A protein surface that mixes charged side chains with exposed nonpolar ones poses a double problem. A binder has to cover the greasy parts closely enough to exclude water, while leaving the charges either solvated or paired. Here that surface is a patch of helices and loops on a MoaD family protein from Candidatus Methanomethylicaceae, and the binder is an antibody Fv.

Target sequence: MRVKAEFFADLREKVGCPVKEVDFPGRTVLDLVAEIDALSGGGFMRHIVEGGRLKDLVKVLVNGRDIRGISGLYTELKEGDVVSFFPPVAGG

Starting Fv: VH: EVQLVQSGAEVKKPGESLKISCKGSGYRFQAYLIGWVRQMPGKGLEWMGMIYTHFGAAYYSEKFKVQVTISADKSISTAYLQWSSLKASDTAMYYCARNDLRLILGLYYWGQGTLVTVSS VL: DIVMTQTPLSLSVTPGQPASISCRSSQSLEVAPGLYPLHWYLQKPGQSPQLLIYEASKRFSGVPDRFSGSGSGTDFTLKISRVEAEDVGVYYCMQLGVFSGTFGQGTKVEIK

Predicted complex (target, then binder):
């Protein structure tokens, strides 16, 4: 499946780009995070996930919709979806 | 049909190294994770960790994080569990298992198990 | 780490009678509204484990409808409406996340 990942604030530096087309075998946001984690040399997963759930101050949108209102990290993705990652705000 | 075939039983001495394998067939190996589960004699199941076989990223239970290494070679559709120095307490049955992508990390397919015996 | 506690640890059941197994977690397993990565497995004697129930309450394909799962938060239940001889084995609940996974202790089910 191919999706478009968008990274904001400090996450751009962690991944090395503001936008990335990701072709991966999984179906969920979690699977996408795991792929990005591997592609970026590790460490991305821990910015997004804590204790098997989305970290409290992190926001992830699928086509503009907050995944907390869907199925969280287990939200299923479709071909061509746009997934946006927002870290906790720097300085707070 | 999906199959996970594990390597055969092992009899080892304390301090020896060991690498056991889990070969997947009947599916696109890189598309799924492989997990490892320990069952000590007469005891219940214990989750050890898992690997995303596409890119080789392994994630461990805290208990096993420094005790074993999980790896994969996707060119031969095989995942591995290995010890650098076995202990008698490593005597157990070891299962590999694969997820179904529609499940929240649910383990649907299981290997037949590999019995590892470590004794002096 | 999340501790999973099963009760009872063993059951002896007359064929055709119901059975109920409890699984309690040390903290809530909710990962999204109404979503629990809690699974039930059966290990028959001499066999590998097999998946019965996923996401607390969803029966996996091919699993007889006499098996049902329920629960939320920290308390989950597996029920067998009428136990059959082929249901003998050890039942495990399990929670699984990326950095941790925990089985319950197991519940041995026997026919008397």
């Amino acid at each position: 499946m191919r999706v478009k990942a968008e990274f904001f604030a400090d996450l751009r530096e962690k991944v090395g780009c503001p936008v990335k087309e990701v072709d991966f075998p999984g179906r969920t946001v979690l699977d996408l995070v795991a792929e990005i984690d591997a592609l970026s040399g590790g460490g991305f997963m821990r910015h997004i996930v804590e204790g098997g759930r989305l970290k409290d101050l992190v926001k992830v949108l699928v086509n503009g919709r907050d995944i907390r209102g869907i199925s969280g990290l287990y939200t299923e993705l479709k071909e061509g979806d746009v997934v946006s990652f927002f870290p906790p705000v720097a300085g707070g | 049909e999906v199959q996970l075939v594990q390597s055969g039983a092992e009899v080892k001495k304390p301090g020896e190294s060991l690498k056991i394998s889990c070969k997947g067939s009947g599916y696109r190996f890189q598309a799924y994770l492989i997990g490892w589960v320990r069952q000590m004699p007469g005891k219940g199941l214990e989750w050890m960790g898992m690997i995303y076989t596409h890119f080789g990223a392994a994630y461990y239970s805290e208990k096993f994080k420094v005790q074993v290494t999980i790896s994969a070679d996707k060119s031969i559709s095989t995942a591995y569990l290995q010890w650098s120095s076995l202990k008698a307490s490593d005597t157990a049955m070891y299962y590999c298992a694969r997820n179904d992508l529609r499940l929240i990390l649910g383990l649907y397919y299981w290997g037949q198990g590999t019995l590892v015996t470590v004794s002096s | 780490d999340i501790v999973m506690t099963q009760t009872p640890l063993s059951l002896s059941v007359t064929p055709g009678q119901p059975a109920s197994i409890s699984c309690r977690s040390s903290q809530s397993l909710e990962v999204a509204p109404g979503l629990y990565p809690l699974h039930w497995y059966l290990q028959k004697p001499g066999q590998s484990p097999q998946l019965l129930i996923y996401e607390a309450s969803k029966r996996f394909s091919g699993v007889p409808d006499r098996f049902s799962g329920s629960g939320s938060g920290t308390d989950f239940t597996l029920k067998i409406s009428r136990v059959e001889a082929e249901d003998v084995g050890v039942y495990y609940c399990m929670q699984l996340g990326v950095f941790s996974g925990t089985f319950g202790q197991g519940t041995k089910v026997e026919i008397k």

Every structure described here, and the direction of every change in binding, is a computational prediction that no measurement has confirmed. Binder residues are labelled heavy or light and numbered sequentially along each chain, without an antibody numbering scheme.

At the start, CDR-H2 lies against the target helix carrying A34, E35 and A38. CDR-H3 and CDR-L1 meet around target Y74, and CDR-L3 rests on target L30 and M45. Each mutant is made from the best design so far, called the baseline, and compared with it.

Heavy I104→P changes a CDR-H3 isoleucine that lies against target Y74. The mutant ranks far higher and becomes the baseline. Proline keeps that contact, while heavy R28 and A31 now reach target P25, heavy F55 reaches target L39, and light L35 leaves target S71. Because proline restricts the backbone, it may hold CDR-H3 in a shape that seats the other heavy loops better.

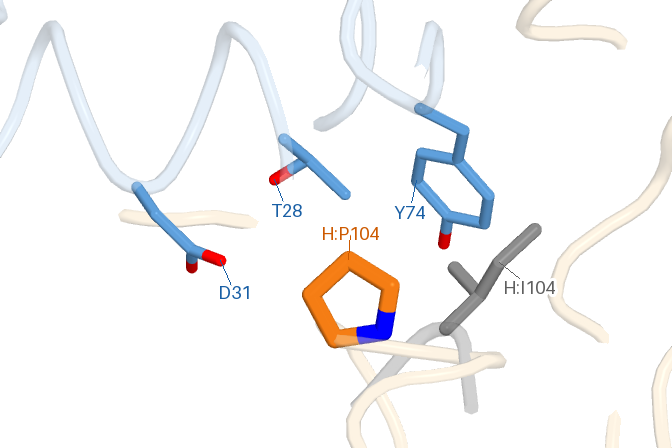
Heavy I104→P beside target T28, D31 and Y74, with the old side chain gray, the new one orange and target residues blue. Dashes in these pictures mark polar contacts in a single prediction; the text goes by what most predictions agree on, which may be fewer bonds.

In CDR-H2, heavy Y59→N replaces a tyrosine that hydrogen-bonds to target D37 and leans on target M45. The predicted loss is large, and tyrosine stays. No reliable bound structure emerges for the mutant. Asparagine can form hydrogen bonds too, but it is probably too short to reach the aspartate, and it has no ring to cover the methionine.

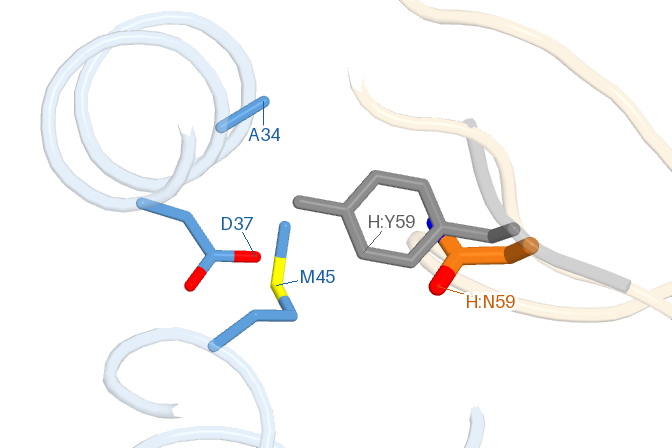
Heavy Y59→N laid onto the earlier design's pose, with target A34, D37 and M45.

Light V98→L alters a CDR-L3 valine that touches target M45 and V49 and shares a backbone hydrogen bond with target G51. This mutant is predicted to bind far worse and is set aside. Its placement on the target is uncertain. Leucine is longer and branches farther from the backbone, so it may hold the two main chains too far apart to pair.

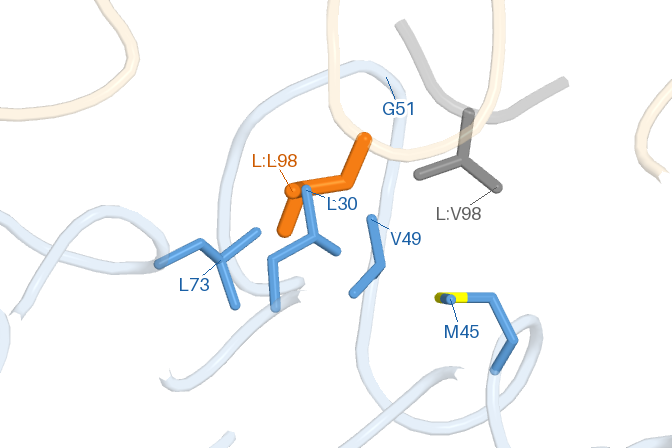
Light V98→L superimposed on the earlier design's pose, among target L30, M45, V49, G51 and L73.

Heavy P104→F puts an aromatic ring where the CDR-H3 proline meets target Y74. It ranks far lower, so proline remains. Phenylalanine still touches the tyrosine, but heavy R28 and A31 lose target P25, and heavy L101 loses target R27. These wider losses suggest that the position matters through loop shape, which a larger contact surface cannot replace.

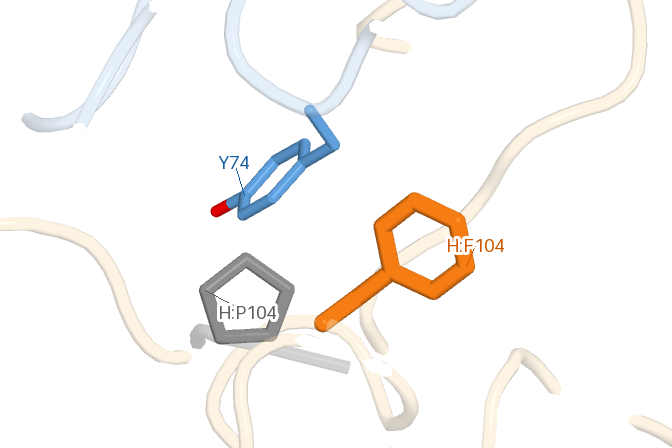
Heavy P104→F at target Y74, with the old binder laid onto the new pose.

Heavy L101→P exchanges a CDR-H3 leucine that rests against target R27. The edit is predicted to impair binding severely and is dropped. The complex cannot be modelled with confidence. Leucine plausibly covers the hydrocarbon stretch of the arginine, whereas proline has less reach and may bend this part of the loop unfavorably.

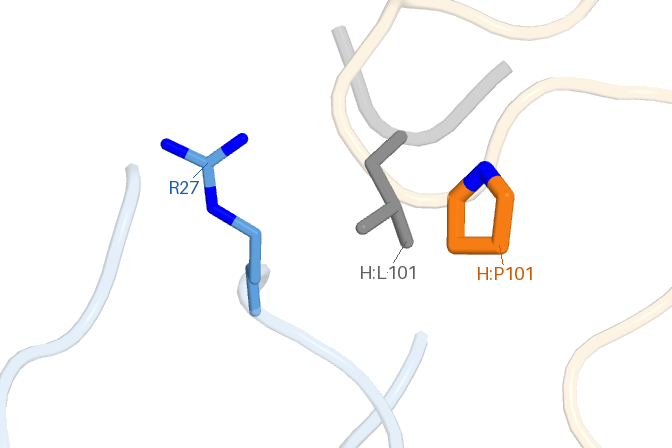
Heavy L101→P next to target R27.

Light F99→M concerns the CDR-L3 phenylalanine lying over target M45 and R46. The mutant ranks far lower, leaving the baseline unchanged. There is no trustworthy pose from which to read new contacts. Both side chains are hydrophobic, but a flat, rigid ring probably covers this patch better than a flexible chain that must be ordered on binding.

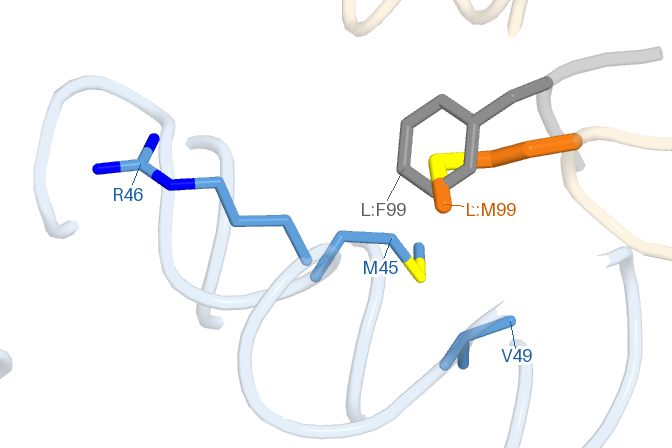
Light F99→M with target M45, R46 and V49.

Heavy L33→W enlarges a CDR-H1 leucine that has no consistent contact with the target. The result is a predicted gain, and the edit joins heavy P104 in the baseline. Tryptophan lies against target L30 and A34 and hydrogen-bonds to target D31. Nearby, heavy Y52 gains a hydrogen bond to the backbone of target G26, and heavy Y59 settles against target D37. The indole seems suited to this mixed patch because it offers a broad nonpolar face and an NH donor together.

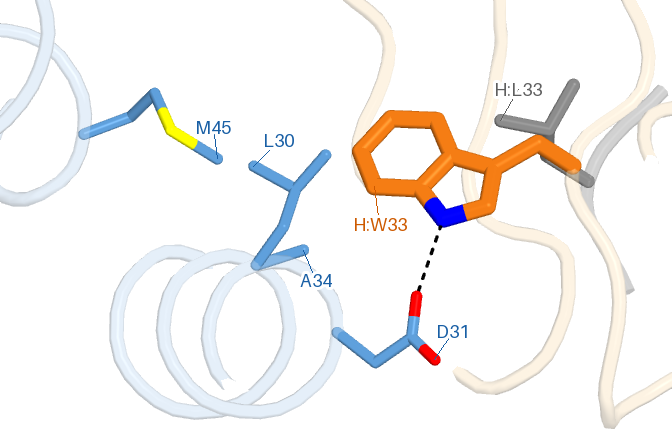
Heavy L33→W among target L30, D31, A34 and M45.

In CDR-L1, light V31→I adds a carbon to a valine that contacts target Y74. The mutant is predicted to bind worse, and valine is retained. Isoleucine touches target R53 as well as Y74, light P33 reaches target G69, and light S100 reaches target G51. However, light L35 loses target Y74, light V98 loses target V49, and heavy H54 loses its packing against target E35. The added bulk may shift the Fv into a poorer fit despite the new contacts.

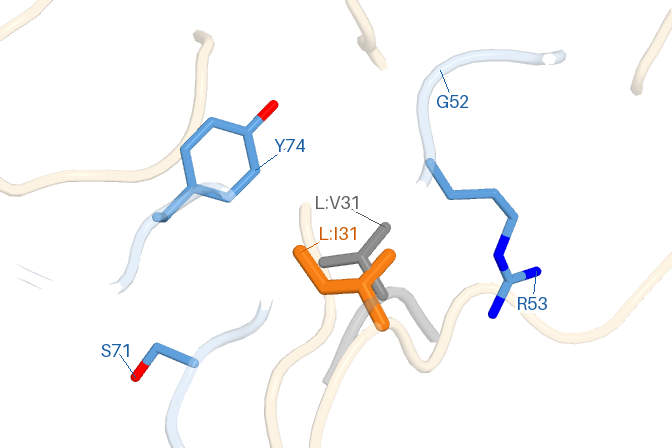
Light V31→I with target G52, R53, S71 and Y74.

Heavy F55→Y adds a hydroxyl to the CDR-H2 ring that sits on target E35, A38 and L39. The ranking is essentially unchanged, and the baseline keeps phenylalanine. Tyrosine touches the same residues, which suggests that the shared ring does the work and the hydroxyl adds little.

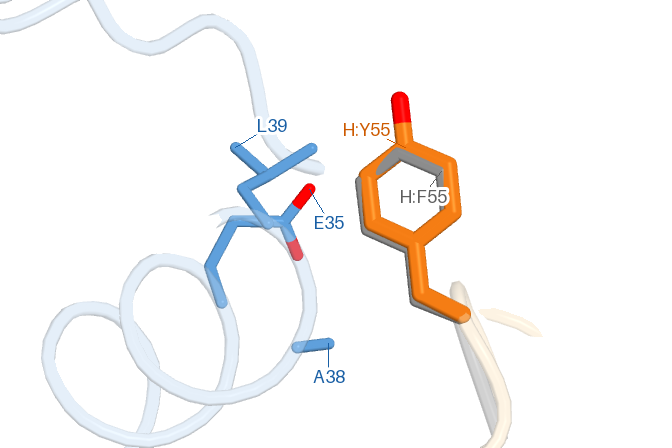
Heavy F55→Y against target E35, A38 and L39.

Heavy A31→F replaces the CDR-H1 alanine that touches target P25. A large predicted loss follows, so alanine stays. Phenylalanine still meets that proline, but heavy Q30 no longer does. The hydrogen bond from heavy Y52 to target G26 also disappears, along with the packing of heavy H54 on target E35. The ring probably acts as a wedge where a methyl group allows close approach.

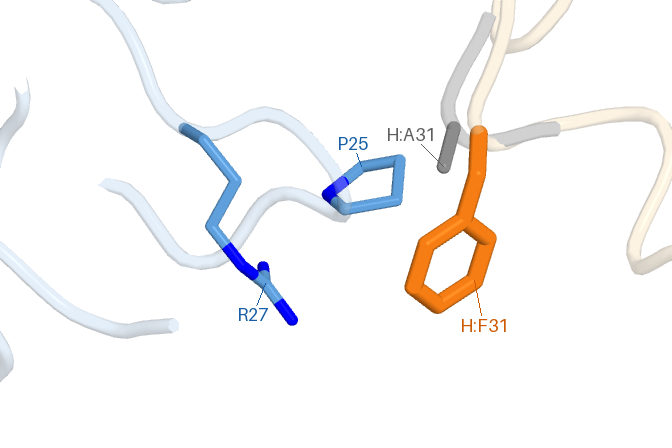
Heavy A31→F near target P25 and R27.

Heavy R102→H changes a CDR-H3 arginine that contacts target E76 and R27, the latter bringing like charges close together. The mutant is predicted to bind about as well as the baseline and is not carried forward. Histidine stays against target R27 and hydrogen-bonds to target E76. Being mostly neutral, it may give up about as much attraction to the glutamate as it removes in repulsion from the arginine.

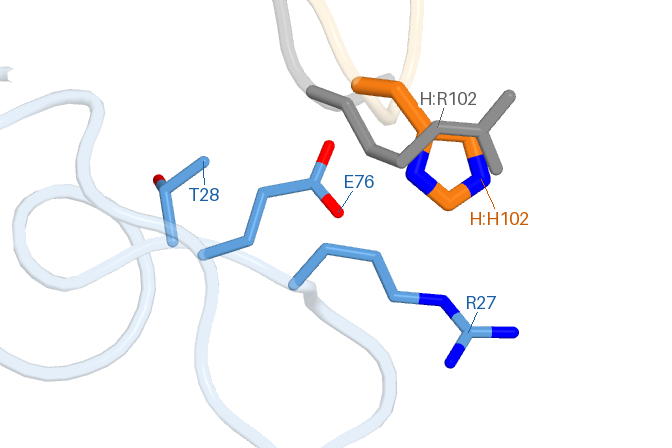
Heavy R102→H with target R27, T28 and E76.

Heavy L101→P is now made in the baseline containing heavy W33, where the leucine still lies on target R27. It ranks lower, and leucine is kept. This time a pose is available, in which proline only grazes the arginine. Heavy R102 withdraws from target E76 and from the charge of target R27, and heavy Y52 loses its bond to target G26. Lost reach and a distorted loop could account for the result in both backgrounds.

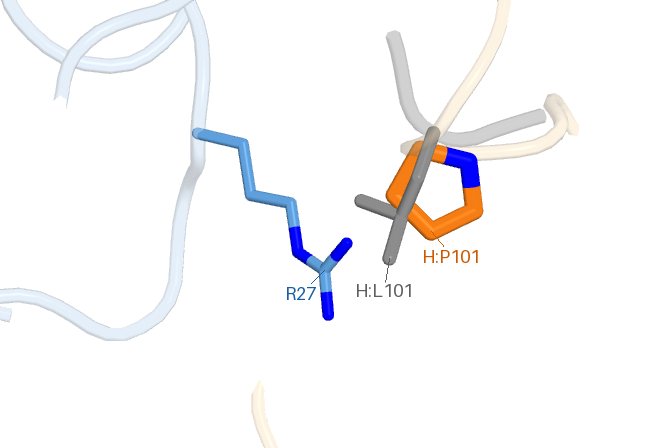
Heavy L101→P beside target R27.

Light S28→Q lengthens a CDR-L1 serine that makes only glancing contact with target R53. Predicted binding hardly moves, and serine remains. Glutamine engages the arginine no more closely, although elsewhere heavy H54 loses its packing on target E35. This side chain probably faces mostly water, where either polar residue serves.

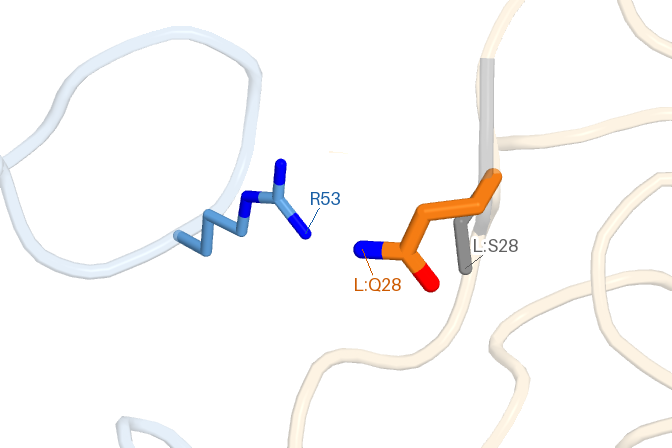
Light S28→Q near target R53.

Heavy P104→D places a carboxylate at the CDR-H3 position next to target Y74. The mutant is predicted to bind far worse and is discarded. Aspartate maintains the contact, but heavy W33 comes off target L30 and heavy H54 no longer packs against target E35. Isoleucine, phenylalanine and aspartate all touch the tyrosine, yet all fall well behind proline, which points again to backbone shape. Partly burying a charge may add a further cost.

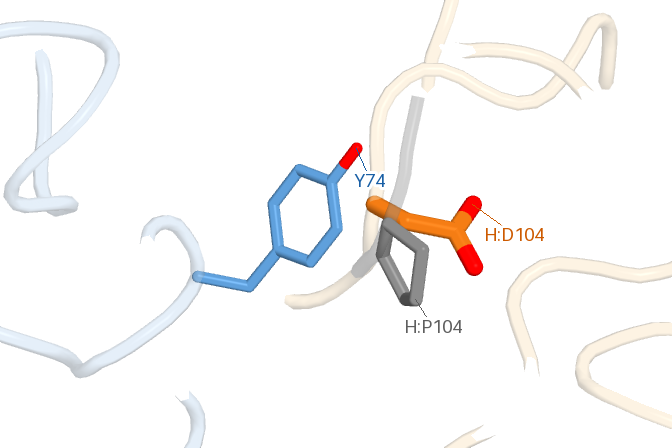
Heavy P104→D at target Y74.

Heavy L105→F swaps a CDR-H3 leucine that nestles against target L30 and Y74 and makes a backbone hydrogen bond to that tyrosine. It ranks far lower, so the baseline stands. Phenylalanine touches both residues but lacks the hydrogen bond. Heavy W33 loses target L30, and heavy Y52 trades its contacts with target G26 and D31 for a hydrogen bond to target E35. The ring appears too bulky for a space shared with the tryptophan.

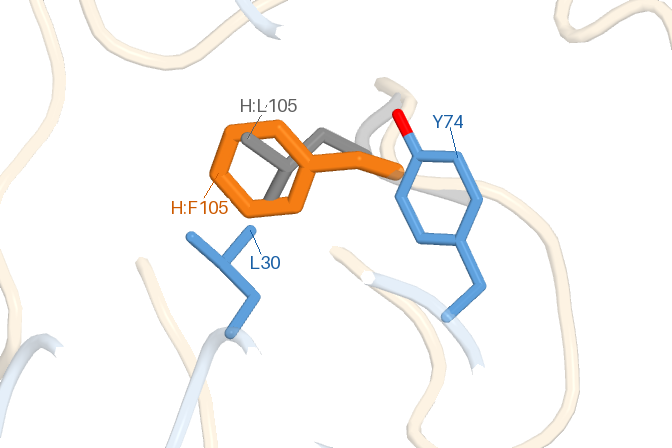
Heavy L105→F with target L30 and Y74.

Heavy L103→R introduces a charge at a CDR-H3 leucine that only brushes target Y74. The edit is predicted to improve binding and enters the baseline. Arginine lies against the tyrosine, heavy P104 now also contacts target T28 and L30, and heavy L105 reaches target G52. No salt bridge appears for the new residue, so the likely benefit is closer seating of the loop, with the long side chain meeting the ring while its charged tip stays hydrated.

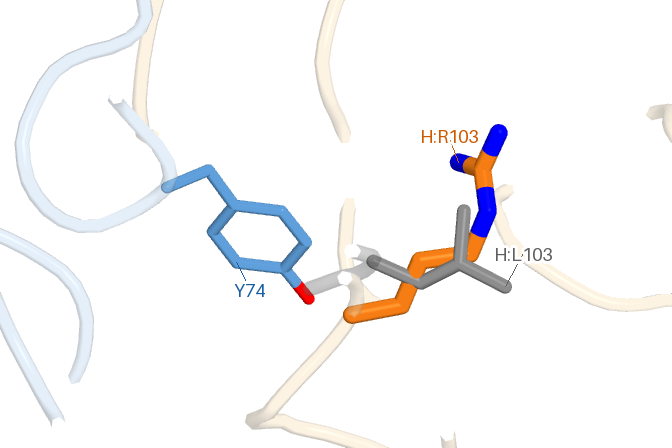
Heavy L103→R beside target Y74.

Light G97→A adds a methyl group to a CDR-L3 glycine in marginal contact with target G51 and G52. The outcome is a predicted loss, and glycine stays. Alanine presses on target G52 and light F99 reaches target V49, but heavy R103 leaves target Y74. Heavy Y52 again turns from target G26 and D31 toward E35. Even a methyl may be enough here to tilt the heavy chain out of position.

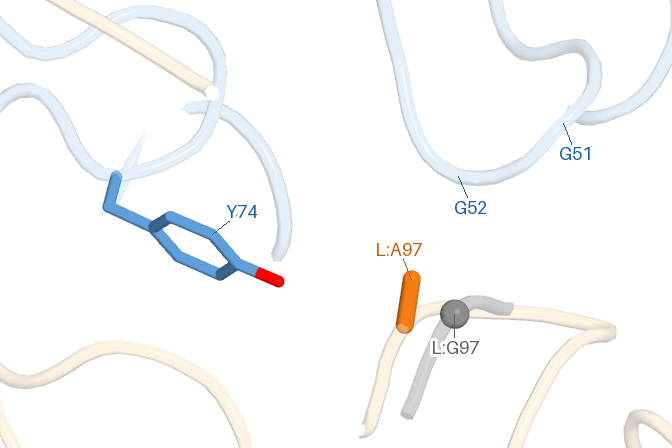
Light G97→A with target G51, G52 and Y74.

The best design in the series is heavy I104→P + heavy L33→W + heavy L103→R. It ranks far higher than the start, and its interface is predicted with confidence.

Final Fv: VH: EVQLVQSGAEVKKPGESLKISCKGSGYRFQAYWIGWVRQMPGKGLEWMGMIYTHFGAAYYSEKFKVQVTISADKSISTAYLQWSSLKASDTAMYYCARNDLRRPLGLYYWGQGTLVTVSS VL: DIVMTQTPLSLSVTPGQPASISCRSSQSLEVAPGLYPLHWYLQKPGQSPQLLIYEASKRFSGVPDRFSGSGSGTDFTLKISRVEAEDVGVYYCMQLGVFSGTFGQGTKVEIK

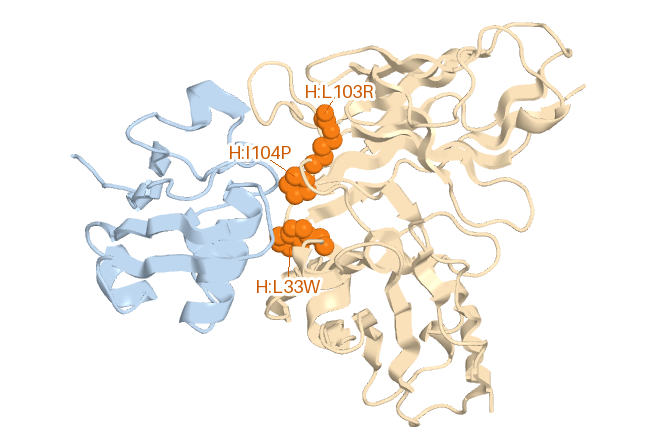
The whole final complex, with the target pale blue, the binder pale orange and the side chains that differ from the start as orange spheres.

The predictions favor a binder that fits closely around target L30 and Y74. In CDR-H3, that means proline at heavy 104, probably to set the loop's shape, leucine at heavy 105 to meet both residues, and arginine at heavy 103 against the tyrosine. Leucine at heavy 101 covers target R27. Tryptophan at heavy 33 extends this core, combining nonpolar contact with a hydrogen bond to target D31.

Around target M45, the favored side chains are a tyrosine at heavy 59 that can also bond to target D37, a compact valine at light 98, and an aromatic ring at light 99. There is more freedom elsewhere: phenylalanine or tyrosine at heavy 55, arginine or histidine at heavy 102, and serine or glutamine at light 28 rank about equally.

The predictions disfavor extra bulk at heavy 31 and 105 and at light 31, 97 and 98, as well as proline at heavy 101 and removal of the rings at heavy 59 and light 99. They reward edits that add contact while the neighboring loops stay seated, so each new interaction is best weighed against what it displaces across the rest of the interface.